# Editing a minibinder against GP68

The starting design is a 70-residue minibinder modelled against GP68, a protein from Comamonadaceae.

Target sequence: MRAKPATLAGMLDYDTPAIYTFLRMRIPGLLSTEGAVGIGWKRGGVLVAGAVFEQHNGRTVWAHVAIDAPLSRRFLRAFLDYPFAVCAVDALRGYVLASNTRLRALARRLGAVEEAVLAGAARDGGDVVVCTLWRGNLKHDTLAQH

Starting binder: DDDDDYEAYLIIIYINGKRKRVFVYEKGFDIYYILDGETYSVDVVLIEDVVEELYEEYGFDRVEEIRRLR

A model of the two together, with the target as the first chain:
Amino acid sequence: MRAKPATLAGMLDYDTPAIYTFLRMRIPGLLSTEGAVGIGWKRGGVLVAGAVFEQHNGRTVWAHVAIDAPLSRRFLRAFLDYPFAVCAVDALRGYVLASNTRLRALARRLGAVEEAVLAGAARDGGDVVVCTLWRGNLKHDTLAQH
Amino acid sequence: DDDDDYEAYLIIIYINGKRKRVFVYEKGFDIYYILDGETYSVDVVLIEDVVEELYEEYGFDRVEEIRRLR
Repeated sequence: MRAKPATLAGMLDYDTPAIYTFLRMRIPGLLSTEGAVGIGWKRGGVLVAGAVFEQHNGRTVWAHVAIDAPLSRRFLRAFLDYPFAVCAVDALRGYVLASNTRLRALARRLGAVEEAVLAGAARDGGDVVVCTLWRGNLKHDTLAQH
Repeated sequence: DDDDDYEAYLIIIYINGKRKRVFVYEKGFDIYYILDGETYSVDVVLIEDVVEELYEEYGFDRVEEIRRLR
């Protein structure tokens, strides 16, 4: 029999305007898109991770994401369920700073590929990586546990 | 087959002056740990985040060691 969970309580957040505010502090130049859907993770009433989903064209949706705290499994599940279960797209794409080695490693573990490198595209002159997660490459069994 | 899809770690921490051995198991994105013979789940997906969650839960005095077992 399992004892109690060891993590602090957290909760999903769907206040898209607030999530955009969180993201703009971490992704310079991010513009709000009408009709975008936000998913965030709060701990102690404060956003500590968030994503917005934009540019849904029926096959791909793009996400902008920032994660400030230990990455919650519940947040990750919600983040992946939106494109692949709710939108039912074939691919999730996002821009990741090449310097963000934590997020790049996570994307790779999820089954994403680094489709392109945009040389010097970051505000600081660094590279930007286009990460693409195809539905068929998603490590679904790992995240399907309840 | 003994399941070669998991990782195992040992984290040694001190809680109220007592040395504790925390065995951590990671399979895909599921992480759990064993402390004092009891099994606990954690809501983190990255092994490097487990130490922070242990600190939040127990308030340990210090970390002596973090070592991969497999």

The binder's fourth strand lies along the target's N-terminal loop. Its loop residues Phe29 and Val45 rest against target leucines and arginines, while its first helix runs past the target's Pro70 and Arg43. Every structure and binding effect here is computed, and none is measured.

## Glu53Lys

Q: Should Glu53Lys bind worse than the running best, our starting design?

A: Yes, it is predicted to. Glu53, in the first helix, forms a salt bridge with target Arg43 and touches Pro70. The mutant cannot be placed reliably, plausibly because lysine turns attraction into repulsion. Glu53 stays.

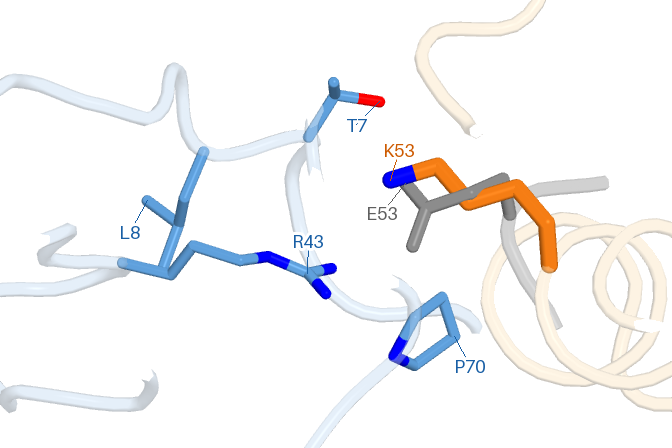
Glu53Lys near target Arg43 and Pro70, with the old side chain gray, the new one orange and target residues blue. The close-ups each come from a single predicted structure, whose polar contacts are dashed; the description keeps to bonds found in a majority of the models.

## Tyr32Met

Q: Is Tyr32Met a help, a hindrance or neither?

A: A predicted hindrance, so tyrosine stays. Tyr32, on the third strand, has no lasting hold on the target, yet the mutant's placement becomes uncertain. Contacts don't explain this; perhaps the ring supports the binder's fold.

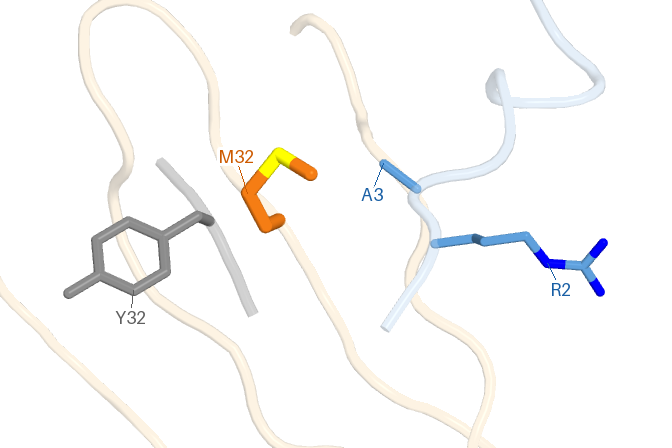
Tyr32Met beside target Arg2 and Ala3.

## Phe29Lys, Asp30Thr, Asp49Glu and Glu53Arg

Q: Are Phe29Lys, Asp30Thr, Asp49Glu and Glu53Arg worth making together?

A: Probably not; predicted binding falls sharply, and the mutant is dropped. Phe29 normally covers a patch around target Leu110, while Asp30, Asp49 and Glu53 pair with target Arg73, Arg102 and Arg43, respectively. No dependable pose emerges. Losing a ring and adding positive charge both look costly, but the effects cannot be separated.

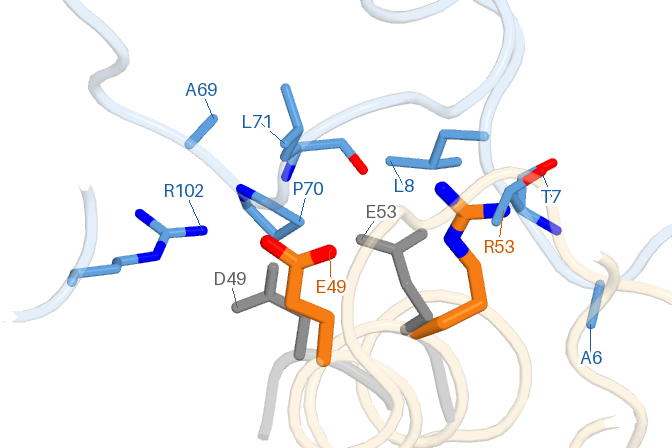
Glu53Arg and Asp49Glu laid onto the earlier design's pose, near target Pro70, Leu71 and Arg102.

## Tyr40Met, Ser41Asn, Val42Ile and Glu52Asn

Q: How do Tyr40Met, Ser41Asn, Val42Ile and Glu52Asn look for binding?

A: Unremarkable, with predicted binding about unchanged. On the fourth strand, position 40 leaves target Lys4 and merely grazes Arg2, while 41 and 42 lose their backbone hydrogen bond and faint contact with Ala6. Helix position 52 lets go of target Pro70. These contacts seem dispensable, but the edits are not kept.

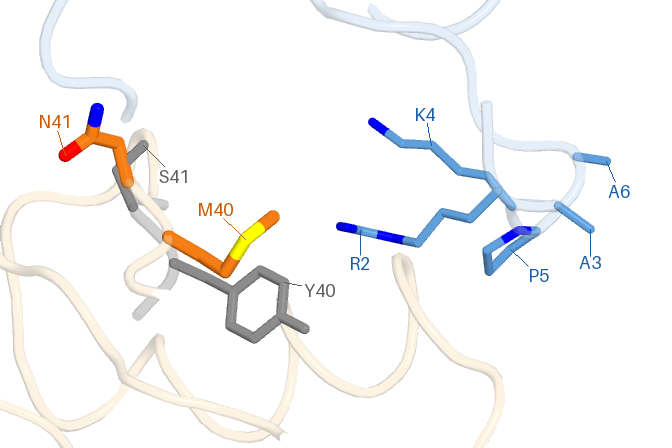
Tyr40Met and Ser41Asn along target Arg2 through Ala6.

## Tyr40Trp, Asp49Ile, Glu53Leu and Glu57Tyr

Q: Before I order them, do Tyr40Trp, Asp49Ile, Glu53Leu and Glu57Tyr hurt binding?

A: Yes, badly in the prediction, and the running best stands. Tyr40 and Glu57 originally sit by target Lys4, but the mutant has no trustworthy pose. Hydrophobic residues at 49 and 53 cannot form the salt bridges to target Arg102 and Arg43, a likely contributor.

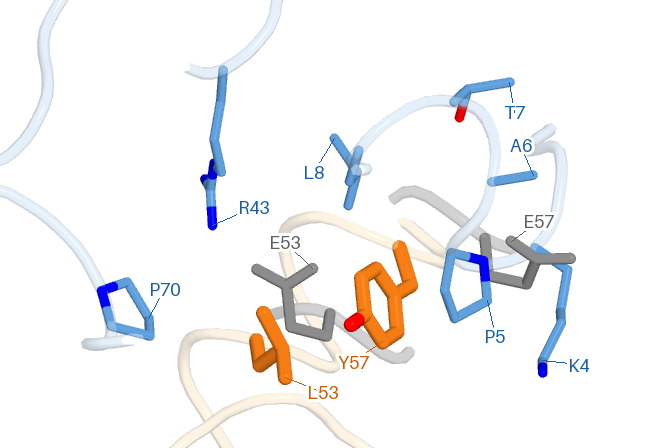
Glu57Tyr and Glu53Leu near target Lys4, Arg43 and Pro70.

## Leu46Phe

Q: Should Leu46Phe bind worse than the running best?

A: No, it is predicted to bind better. Leucine in this loop touches only target Arg102, whereas phenylalanine also reaches Leu71 and Leu106. The binder's Val45 gains contact with Leu106 too. Fuller coverage of this hydrophobic patch apparently outweighs hydrogen bonds lost at binder positions 43 and 49. This becomes the running best.

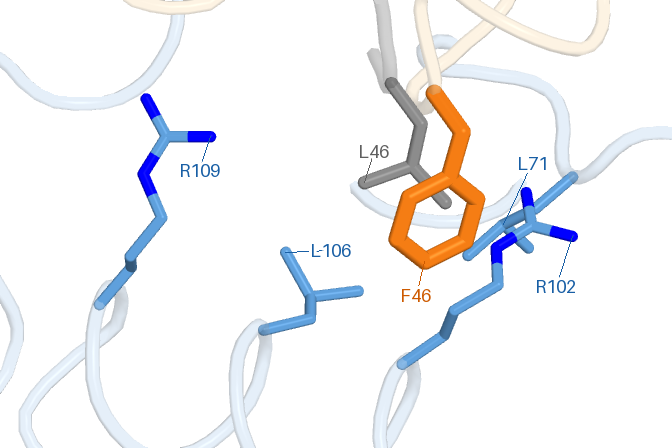
Leu46Phe among target Leu71, Arg102 and Leu106.

## Phe46Asp

Q: What is the verdict on Phe46Asp: help, hindrance or neither?

A: A hindrance, by prediction. Aspartate forms a salt bridge with target Arg102 but gives up Leu71 and Leu106, and the binder's Val45 loses Leu76 and Leu106. An ion pair seems a poor substitute for burying leucines, so Phe46 stays.

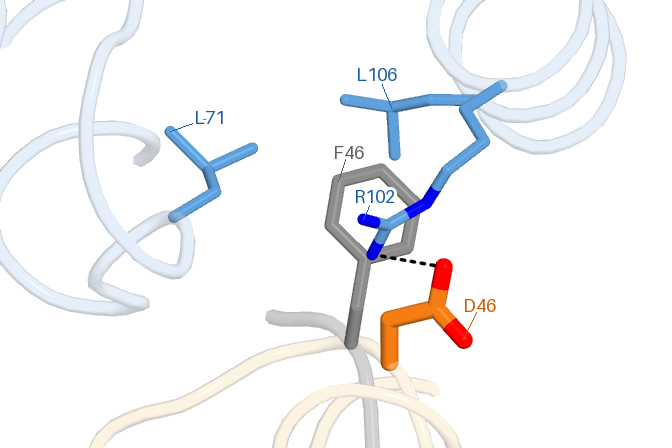
Phe46Asp facing target Leu71, Arg102 and Leu106.

## Phe29Trp

Q: Thinking about Phe29Trp. Worth it?

A: Probably, yes: a gain is predicted. Tryptophan keeps this loop's contacts with target Leu106, Arg109 and Leu110, and trades Thr142 and Leu143 for His140. Its broader ring may cover the leucines and the arginine's hydrocarbon stem more fully. Trp29 joins the running best.

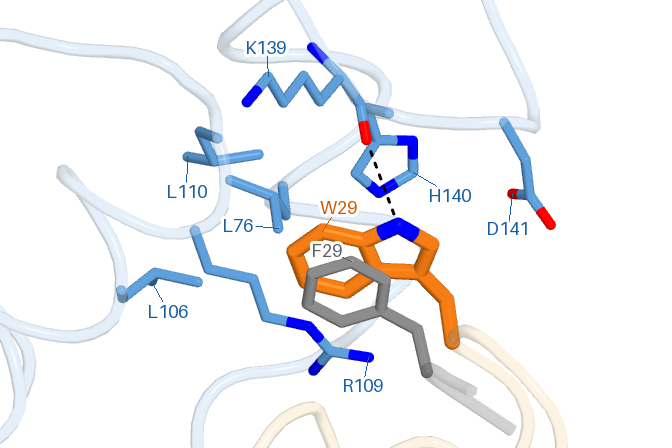
Phe29Trp against target Leu106, Arg109, Leu110 and His140.

## Glu57Gln

Q: How does Glu57Gln look?

A: Predicted binding holds about level. In the running best, this helix glutamate hydrogen-bonds to target Thr7 and its backbone. Glutamine bonds to Thr7 and the backbone of Leu8, suggesting that charge matters little here. Glu57 remains.

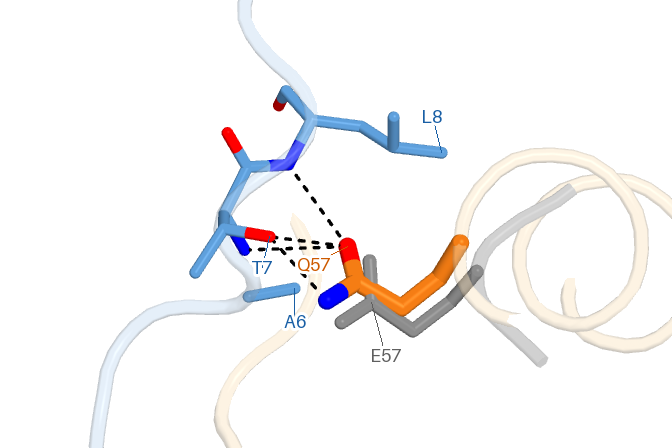
Glu57Gln beside target Thr7 and Leu8.

## Glu57Met

Q: Would Glu57Met hurt binding?

A: No, it is computed to be essentially neutral. Methionine gives up the hydrogen bonds to target Thr7 and leans against Ala6 and Leu8. Polar and nonpolar contacts appear interchangeable here, and the running best is unchanged.

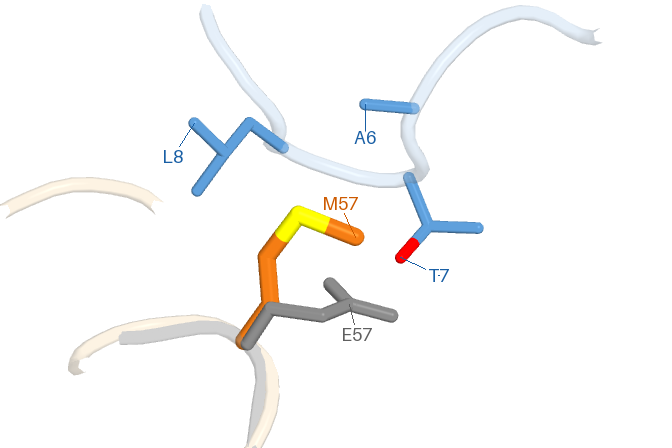
Glu57Met near target Ala6, Thr7 and Leu8.

## Phe23Asp, Glu26Arg, Ser41Glu and Glu52Thr

Q: Should a mutant with Phe23Asp, Glu26Arg, Ser41Glu and Glu52Thr bind worse than the running best?

A: No, better binding is predicted, and all four edits are adopted. Position 41 exchanges a backbone hydrogen bond, by now with target Lys4, for a salt bridge to Arg73. Thr52 keeps touching target Pro70. On the second strand, position 23 stays off the target, while 26, which had drifted out of contact, now puts positive charge near target Arg109. The new salt bridge is an appealing explanation, but it is never tested alone.

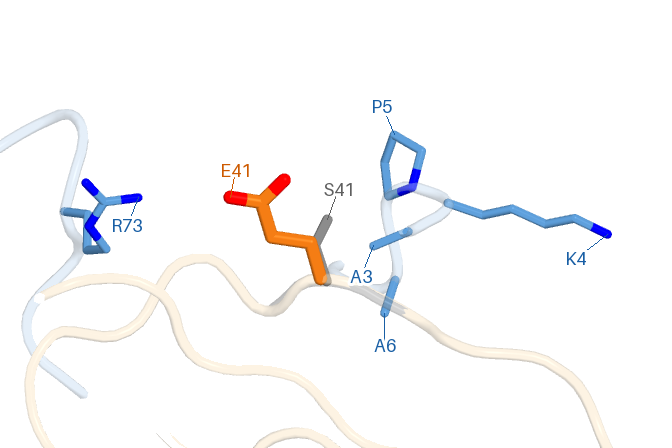
Ser41Glu near target Lys4 and Arg73.

## Asp3Thr, Glu38Gln, Val45Ala and Glu57Asp

Q: Do Asp3Thr, Glu38Gln, Val45Ala and Glu57Asp help, hinder or neither?

A: They hinder greatly in the prediction and are discarded. The pose shifts, and Ala45 retains target Leu71 but loses valine's contacts with Arg73, Leu76 and Leu106. Position 3 remains uninvolved, Gln38 gains a hydrogen bond to target Arg2, and Asp57 forms salt bridges with Lys4 and Arg43. Those gains may fail to offset the lost hydrophobic contact, though no edit is isolated.

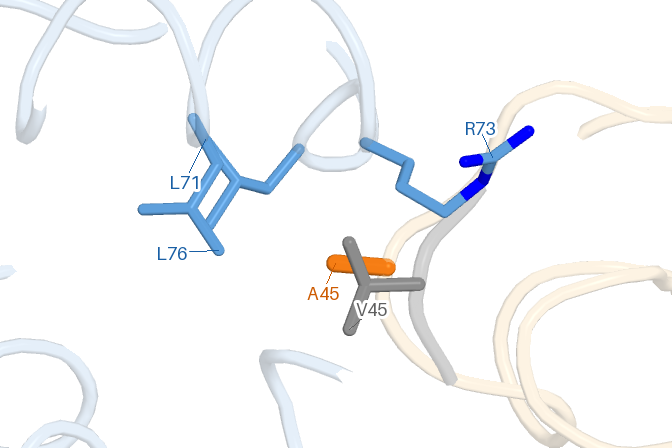
Val45Ala by target Leu71, Arg73 and Leu76, with the old binder laid onto the new pose.

## Arg26His

Q: Is Arg26His worth a try?

A: Probably not; binding is predicted to fall. Histidine removes the like-charge encounter with target Arg109 and makes no lasting contact, while the binder's Glu48 gains a salt bridge to Arg102. Both changes look favorable, so the contacts leave this loss unexplained. Arg26 stays.

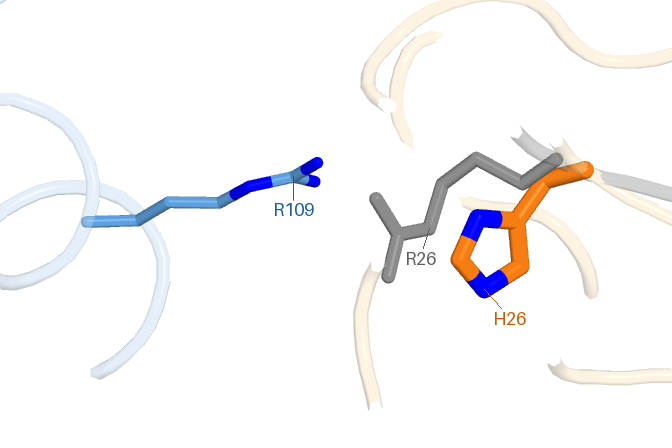
Arg26His near target Arg109.

## Asp43Phe

Q: How does Asp43Phe look for binding?

A: Poor; modelled binding deteriorates. This loop aspartate hydrogen-bonds to target Ser72 and the backbone of Arg73 and Arg74, probably capping the start of a helix. Phenylalanine touches Arg73 and His146 and makes a backbone bond to Arg73, but its ring cannot supply that cap. Asp43 is retained.

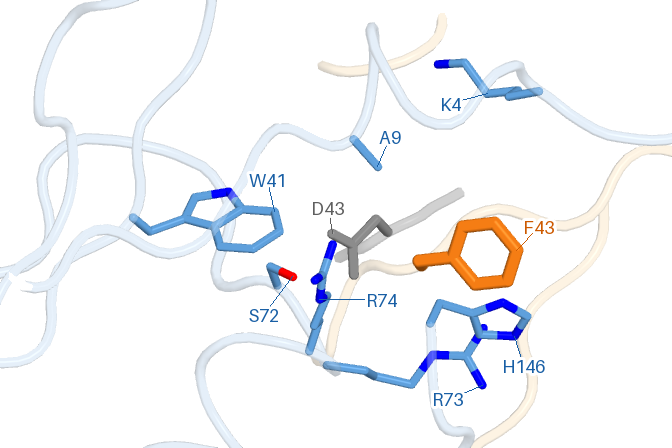
Asp43Phe near target Ser72, Arg73, Arg74 and His146.

## Gly28Ser, Val45Trp, Phe46Val and Asp49Glu

Q: Before ordering Gly28Ser, Val45Trp, Phe46Val and Asp49Glu, should I expect harm?

A: Yes, predicted binding suffers heavily, so none is kept. Loop position 28 loses its backbone hydrogen bond to target Arg109. Trp45 reaches Arg109 and Leu110 but leaves Leu106, and Val46 trades Leu71, Arg102 and Leu106 for Arg109. Glu49 preserves the bridge to Arg102. The binder's Trp29 also loses Leu106, so uncovering that leucine is a plausible cause, although the edits share the blame.

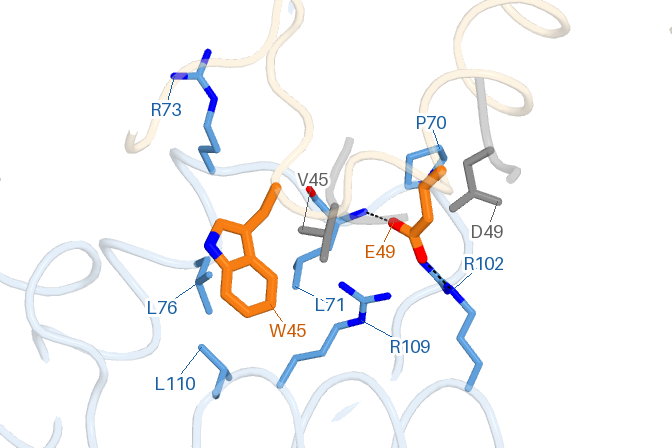
Val45Trp and Asp49Glu near target Leu71, Leu76, Arg102 and Arg109.

## Arg26His, Thr39Ser, Glu53Lys and Glu57Lys

Q: Should Arg26His, Thr39Ser, Glu53Lys and Glu57Lys together bind worse than the running best?

A: Yes, far worse by prediction, and the mutant is set aside. The pose shifts, and Lys53 puts positive charge beside target Arg43 where a salt bridge had been. His26 and Lys57 only brush target Arg109 and Thr7, respectively, and Ser39 loses a faint contact with the target's N-terminus. Arg26His and Glu53Lys each scored as predicted losses alone, so both probably contribute.

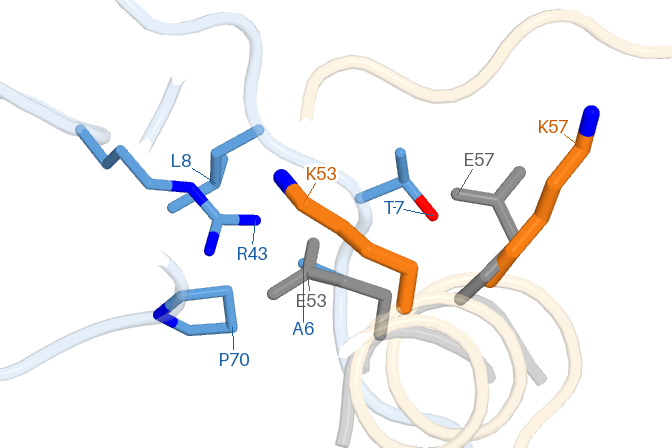
Glu53Lys and Glu57Lys near target Thr7, Arg43 and Pro70.

## The final design

The best design overall combines Leu46Phe and Phe29Trp with Phe23Asp, Glu26Arg, Ser41Glu and Glu52Thr. It is predicted to bind far better than the start, with a confidently modelled interface.

Final binder: DDDDDYEAYLIIIYINGKRKRVDVYRKGWDIYYILDGETYEVDVVFIEDVVTELYEEYGFDRVEEIRRLR

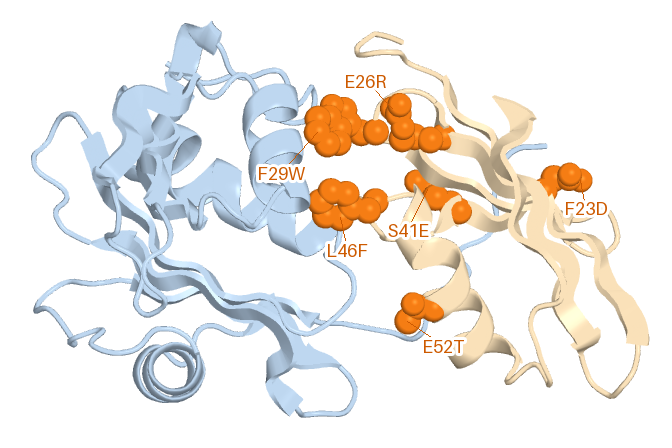
The final complex, with the target pale blue, the binder pale orange and side chains that differ from the start as orange spheres.

## What GP68 wants from a binder

The predictions favor hydrophobic coverage of target Leu71, Leu76, Leu106 and Leu110. The clearest gains come from larger aromatics on the binder, tryptophan at 29 and phenylalanine at 46. Valine appears to suit position 45, although its replacements were only tested alongside other edits.

Around this patch, the predictions favor acidic binder residues: Asp43 at the start of a target helix and Glu53 opposite Arg43. Asp49 pairs with target Arg102, and Asp30 and Glu41 with Arg73, though their individual worth is untested. Position 57 accepts glutamine or methionine.

The edits to avoid are positive charge at 53, aspartate at 46 and phenylalanine at 43. Tyr32 and Arg26 are also worth keeping, even though their contacts do not reveal why.